# Side-chain changes in a nanobody modelled against a HicA family toxin

Target, a type II toxin-antitoxin system HicA family toxin from Burkholderia cepacia: MKTKHARTLSAIYTKPTLGGIVFADIEALVVALGGSIHEGAGSRIAFELNGTRRYLHRPHPGKEAKRYQVEDVRDWFNEMGIKP

Starting nanobody (VHH): QVQLVESGGGSVQAGGSLRLSCAASGTISSFFLVGWFRQAPGKEREGVAALIIALEITYYADSVKGRFTVSLDNAKNTVYLQMNSLKPEDTALYYCAAVSKKVSGHLLESNYAYWGQGTQVTVSA

Backbone model:
């Protein structure tokens, strides 16, 4: 049985890149992996995990990550060796 | 008191495969993270792979990506390291390690609280 976090990770790795991934679910995944979310001005945030950071903006309007953000997170996870 | 016991080490020719096992004396699902580390003679111990137990999400060092796979068998209370396409540079003493608390550095050995004794892997050219 897969957890919601495991489903989110699988979704991030789906090609072609999905447009329906909820940004907050990506945030929750980073925290579940042991990482941290750092709030900046406005919609700015930073994900921190394994001594590295990735800078993003929370989507507005809407809840869904832009495809380029999903690709950026996928690349970041791949650089760290995190796989579904 | 938790104990970790590695097994499955041995000698193989380059290109061969081995599967290491890490058996826990306690319930393995109580850990946040189980990791595999290795130390070659004269080298510092380095992280190889890790598994976040509850999520079954894996983390690999660049040097082993695509060749090594970590898996969990909850029924046997055991984590495995499948090592394929072995190279002479993979020769090392391999350790299983674990930690119960959430940590950010998945391959950082200082984050791990419990350690096995190690099992030797030797890869001949």

Residues are numbered sequentially along each chain, without an antibody numbering scheme. All structures and binding effects described here are computed, and would need to be confirmed by experiment.

## The binding site

In the starting model, the nanobody's CDR2 covers a helical patch of the toxin. Binder Ile52 and Ile57 meet target Leu33, Ile57 also reaches Leu9, and binder Leu55 lies against Thr3, His5 and Ala32. Binder Thr58, Tyr59, Tyr60 and Lys65 follow the toxin's C-terminal stretch from Asn78 to Lys83, hydrogen bonding to its backbone. From CDR3, Lys102, Ser104 and His106 engage the target around Val31, Leu33, Gly34 and Asn50.

Each candidate is made from the best design so far, called the current lead, and is compared with it.

## CDR3 and the helical patch

The first candidate changes binder lysine 102 to glutamine, and it ranks worse than the starting design. Lys102 hydrogen bonds to the backbone of target Val31 and rests against Gly34, whereas the variant cannot be placed on the toxin with confidence. Glutamine can also donate a hydrogen bond, but it is shorter and uncharged, so reach or charge may matter here.

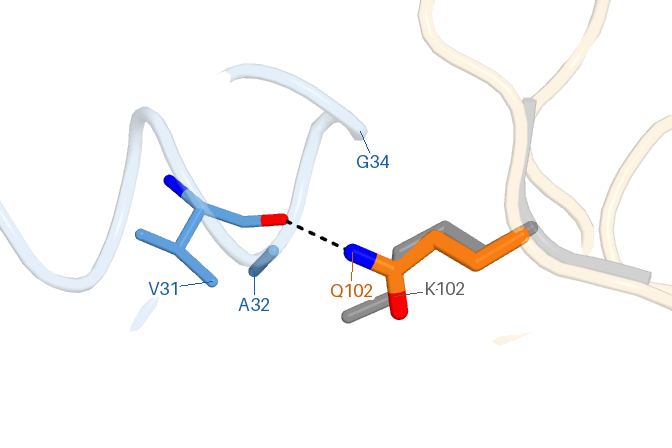
Lysine 102 to glutamine beside target Val31, Ala32 and Gly34, with the old side chain in gray, the new one in orange and target residues in blue. These views use one predicted model apiece and draw its polar contacts as dashes; the discussion ignores those that don't recur across predictions.

Changing leucine 55 to tryptophan in CDR2, together with serine 104 to threonine in CDR3, gives a predicted loss. In the lead, Leu55 sits against target Thr3, His5 and Ala32, and Ser104 hydrogen bonds to the backbone of Asn50. The variant has no reliable docked structure. Both replacements add bulk, and this pair alone cannot show which is responsible.

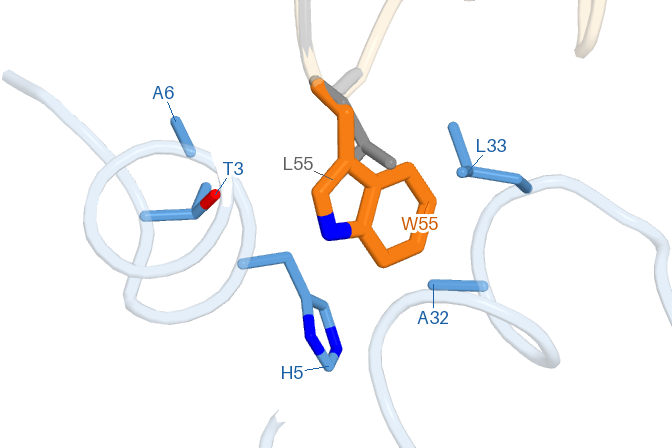
Leucine 55 to tryptophan, overlaid on the earlier design's pose, near target Thr3, His5, Ala6, Ala32 and Leu33.

A candidate combining lysine 102 to methionine with glycine 105 to glutamine underperforms in silico. Its binding orientation is uncertain. Methionine retains much of lysine's length but lacks the amine that bonds to target Val31, while glutamine adds a side chain where Gly105 only grazes Asn50. Either change could contribute.

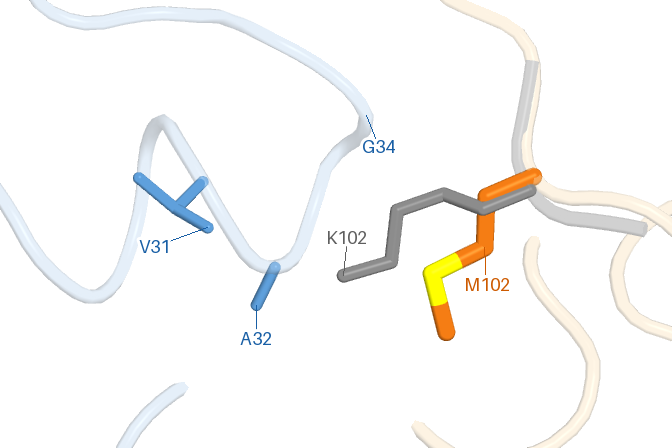
Lysine 102 to methionine, superimposed on the earlier design's pose, with target Val31, Ala32 and Gly34.

With serine 104 changed to tyrosine, the nanobody is predicted to bind more weakly. No dependable complex emerges to show what becomes of the bond to target Asn50. Tyrosine holds its hydroxyl at the far end of a large ring, which probably does not suit a position so close to the target backbone.

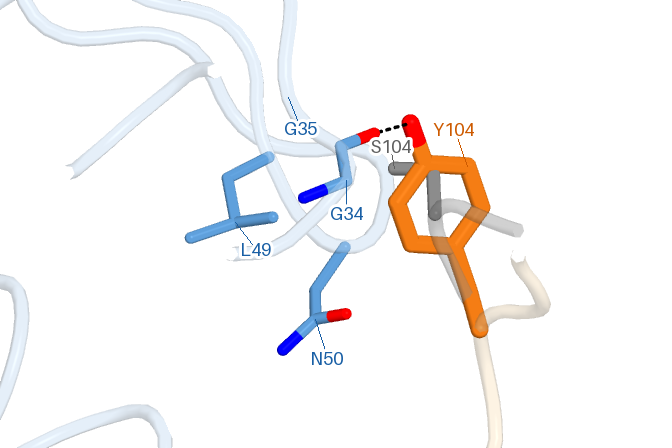
Serine 104 to tyrosine near target Gly34, Gly35, Leu49 and Asn50.

The modelled interaction gets weaker when lysine 102 is changed to threonine. This variant also lacks a well-defined position on the toxin, and threonine is likely too short to reach target Val31 as lysine does. The three replacements tried here all give up the long, positively charged side chain, which suggests that the site favors that combination.

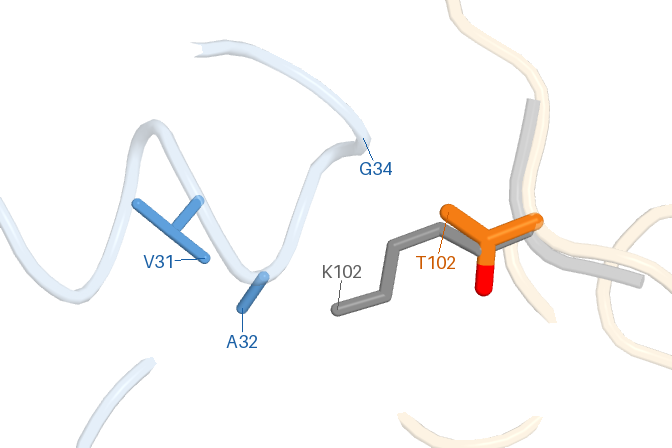
Lysine 102 to threonine, laid over the earlier design's pose, beside target Val31, Ala32 and Gly34.

Serine 104 to threonine, now made on its own, ranks worse. The complex again cannot be modelled with confidence, although threonine keeps a hydroxyl that could in principle bond to target Asn50. Taken with tyrosine, this suggests little room for anything larger than serine. It could also account for the earlier loss with Trp55, whose own effect remains unknown. The starting design is still the current lead.

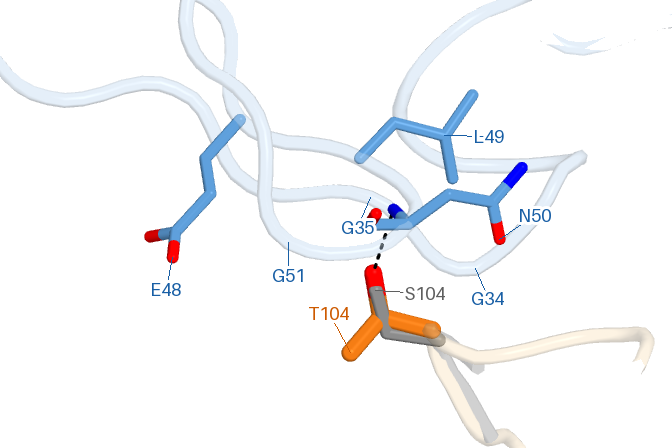
Serine 104 to threonine among target Gly34, Gly35, Leu49, Asn50 and Gly51.

## Contacts around Lys83, Leu33 and Asn50

Changing threonine 58 to serine in CDR2 brings a predicted gain. Thr58 hydrogen bonds to the backbone of target Lys83, whereas Ser58 only brushes Gly81 and Ile82. The main-chain bond between binder Tyr60 and target Gly81 also disappears, and binder Phe32 in CDR1 comes to rest on Leu33. That new hydrophobic contact may help, but with hydrogen bonds lost, the contacts do not clearly explain the result. Ser58 is carried forward.

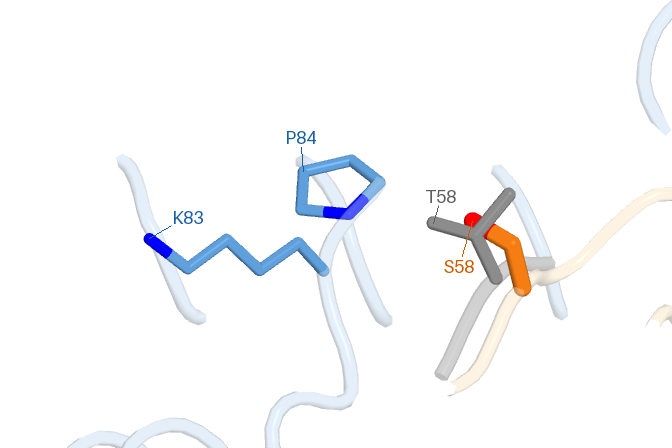
Threonine 58 to serine next to target Lys83 and Pro84.

The next candidate pairs isoleucine 52 to phenylalanine with glycine 105 to phenylalanine, and it outperforms the current lead in silico by a wide margin. Phe52 meets target Leu33, as Ile52 does, but offers a broader nonpolar face. Phe105 lies against Asn50 and Gly51, where glycine makes almost no contact. Main-chain bonds from binder Ser58 to target Lys83 and from Tyr60 to Gly81 also form, and Tyr60 now leans on Lys83.

The rings plausibly bury more surface and steady the neighboring backbone pairing, although the gain cannot be divided between them. Both join Ser58 in the current lead.

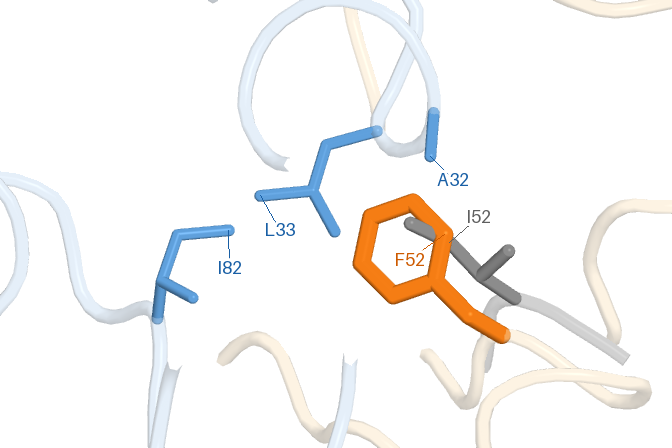
Isoleucine 52 to phenylalanine with target Ala32, Leu33 and Ile82.

## The helical patch and the Asn50 loop

Isoleucine 57 to aspartate produces a large predicted loss. In the lead, Ile57 nestles among target Ala6, Leu9 and Leu33, and with aspartate no credible binding mode is found. Burying a carboxylate among these nonpolar side chains would strip away its water without supplying a polar partner, a likely reason for the loss.

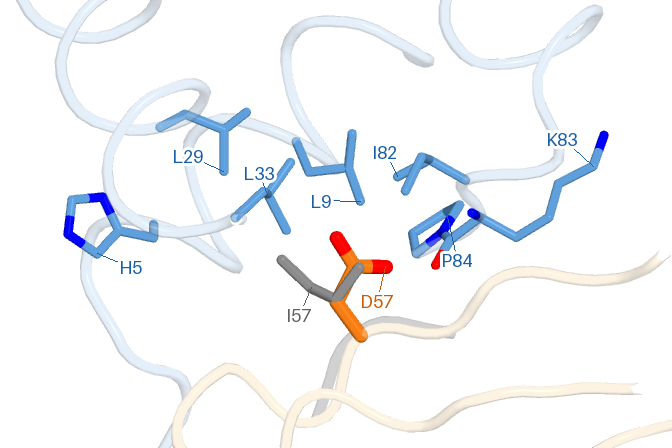
Isoleucine 57 to aspartate, overlaid on the earlier design's pose, among target His5, Leu9, Leu29, Leu33 and Ile82.

When phenylalanine 52 is changed to asparagine and serine 58 to tyrosine, the candidate ranks worse. Asn52 leaves target Leu33 and only skims Ala32. Tyr58 keeps the main-chain bond to Lys83 and adds contact with Pro84. Elsewhere, binder Phe32 loses Leu33, Tyr59 loses Asn50, and Lys65 loses a hydrogen bond to the Glu79 backbone. Uncovering Leu33 is a plausible cause, but the two changes are not separated.

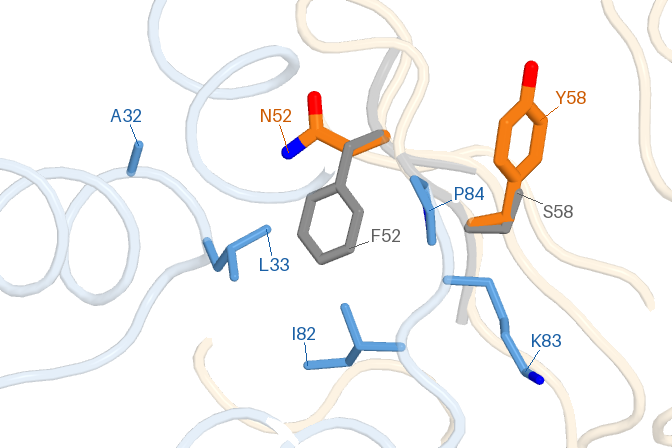
Serine 58 to tyrosine and phenylalanine 52 to asparagine, with target Ala32, Leu33, Ile82, Lys83 and Pro84.

Changing phenylalanine 105 to leucine alone weakens the modelled interaction. Leu105 still touches target Asn50 but no longer covers Gly51. Glycine leaves its backbone exposed, and a flat ring probably lies across that surface better than a shorter, branched side chain. The comparison supports a role for Phe105 itself.

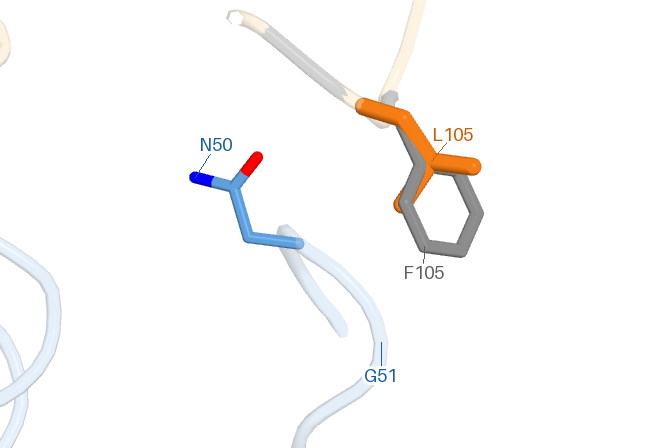
Phenylalanine 105 to leucine against target Asn50 and Gly51.

A candidate carrying leucine 55 to lysine is predicted to bind far more weakly. Leu55 contacts target His5 and Ala32 in the lead, while the lysine variant has no trustworthy placement. The change trades a compact nonpolar group for a flexible, charged one, which may be poorly accommodated against Ala32 and near the toxin's lysine-containing N-terminus.

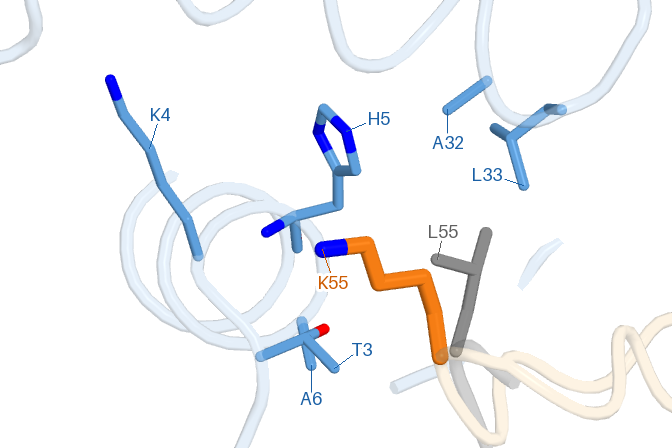
Leucine 55 to lysine, superimposed on the earlier design's pose, near target Thr3, Lys4, His5, Ala32 and Leu33.

Isoleucine 57 to leucine ranks far worse than the current lead. Leu57 keeps target Ala6 and Leu9 but exchanges Leu33 for Pro84, and binder Tyr60 no longer rests on Lys83. The two isomers have the same size and similar hydrophobicity, so the result points to shape. Moving the branch one carbon outward appears to spoil the fit against Leu33.

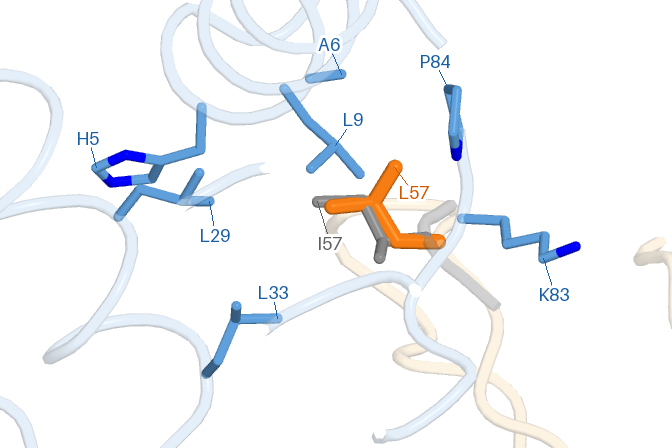
Isoleucine 57 to leucine among target Ala6, Leu9, Leu29, Leu33 and Pro84.

With isoleucine 57 changed to threonine, the design underperforms heavily in silico. Thr57 touches target Leu9 and Pro84 and hydrogen bonds to the Lys83 backbone, but gives up Ala6 and Leu33. Binder Leu55 also loses Ala32, and Lys102 loses Gly34. Threonine branches at the same carbon as isoleucine but is smaller and polar. Together, the three replacements suggest that this pocket needs both the shape and the nonpolar bulk of isoleucine.

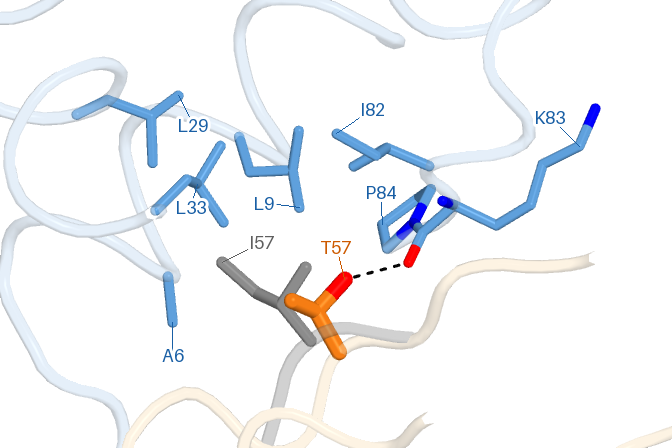
Isoleucine 57 to threonine with target Ala6, Leu9, Leu33, Lys83 and Pro84.

## CDR2 along the toxin's C-terminal stretch

Combining phenylalanine 52 to methionine with tyrosine 59 to phenylalanine results in a large predicted loss. Met52 stays on target Leu33. Tyr59 lies against Asn50, Met80, Gly81 and Ile82, whereas Phe59 keeps only Ile82 of these and picks up Leu33. Binder Phe32 loses Leu33, Leu55 trades Ala32 for Thr3, and Lys65 loses its bond to Glu79. Removing the ring at 52 or the polar group at 59 could each underlie this rearrangement.

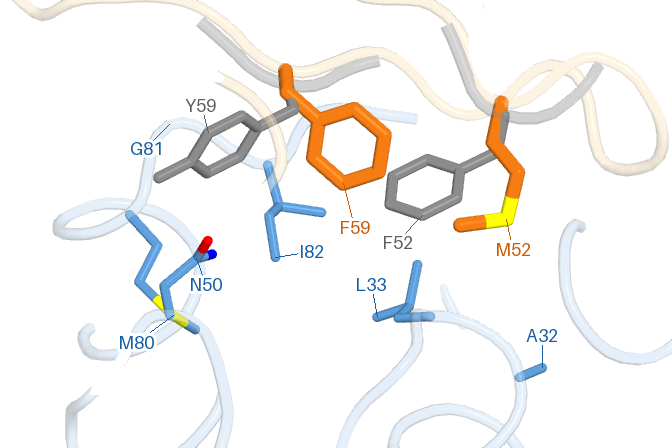
Tyrosine 59 to phenylalanine and phenylalanine 52 to methionine, with target Leu33, Asn50, Met80, Gly81 and Ile82.

After tyrosine 59 is changed to histidine, the nanobody is predicted to bind more tightly. His59 keeps the contacts with target Gly81 and Ile82, gives up Asn50, and hydrogen bonds to the backbone of Met80. Tyrosine makes such a bond in the starting model but not in the lead, so the smaller ring may place a donor more suitably in this arrangement. The bond from binder Lys65 to Glu79 is lost here too, suggesting that it is dispensable. His59 enters the current lead.

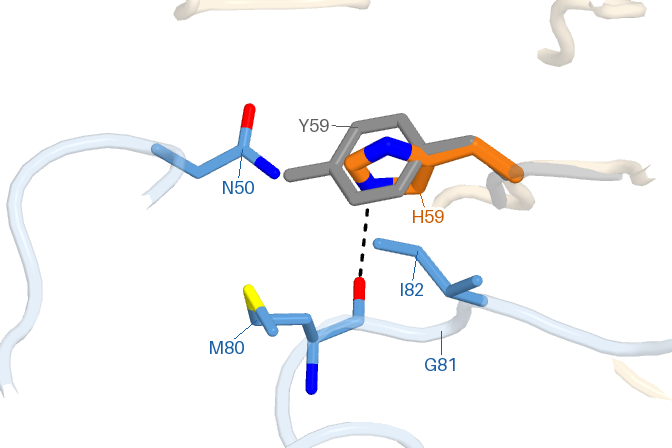
Tyrosine 59 to histidine beside target Asn50, Met80, Gly81 and Ile82.

Serine 58 to arginine leaves the ranking essentially unchanged. Arg58 makes the same main-chain hydrogen bond with target Lys83 as serine, and its long side chain adds no contact. A bond between backbones can survive very different side chains, which probably explains the tolerance. The lead keeps Ser58.

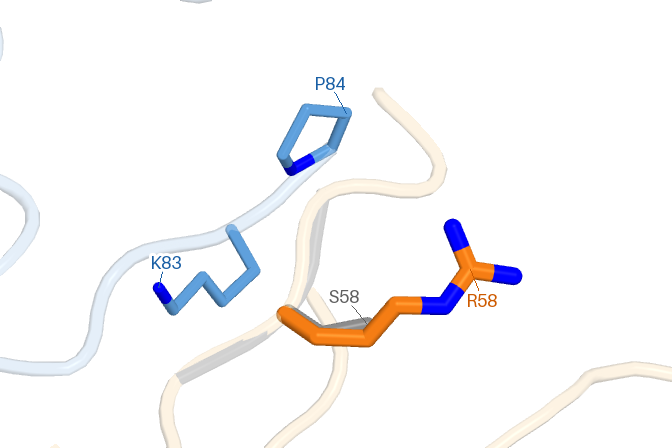
Serine 58 to arginine next to target Lys83 and Pro84.

## The resulting interface

The best design overall carries isoleucine 52 to phenylalanine, threonine 58 to serine, tyrosine 59 to histidine and glycine 105 to phenylalanine. It ranks far better than the starting nanobody, and its interface is predicted with confidence.

Its sequence is: QVQLVESGGGSVQAGGSLRLSCAASGTISSFFLVGWFRQAPGKEREGVAALFIALEISHYADSVKGRFTVSLDNAKNTVYLQMNSLKPEDTALYYCAAVSKKVSFHLLESNYAYWGQGTQVTVSA

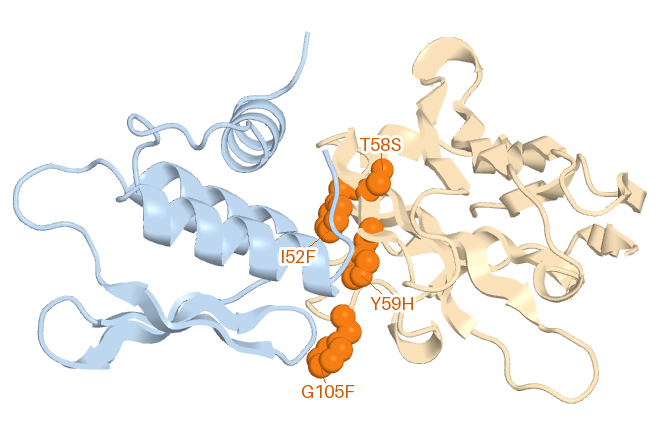
The whole final complex, with the target in pale blue, the binder in pale orange and side chains that differ from the start as orange spheres.

The predictions favor close nonpolar packing around target Leu33, which binder Phe32, Phe52, Ile57 and His106 all contact. Position 57 is especially selective, preferring isoleucine against Ala6, Leu9 and Leu33. Leucine suits position 55, beside His5 and Ala32. Phenylalanine is the best-supported choice at 52, although it is only ever changed alongside another residue.

Along the toxin's C-terminal stretch, the models favor hydrogen bonds to the backbone: from the binder main chain at 58 and 60 to Lys83 and Gly81, from a compact polar ring at 59 to Met80, and from Lys65 to Asn78. Serine and arginine serve about equally at 58. In CDR3, they favor a long, charged lysine at 102 reaching Val31, a small serine at 104 beside Asn50, and an aromatic ring at 105 over Asn50 and Gly51. His106 bonds to both Leu33 and Asn50, but no alternative to it is tested.

The changes to avoid, on these predictions, are charge at 55 or 57, a polar or differently branched side chain at 57, shorter uncharged residues at 102, added bulk at 104, and an aliphatic replacement for the ring at 105.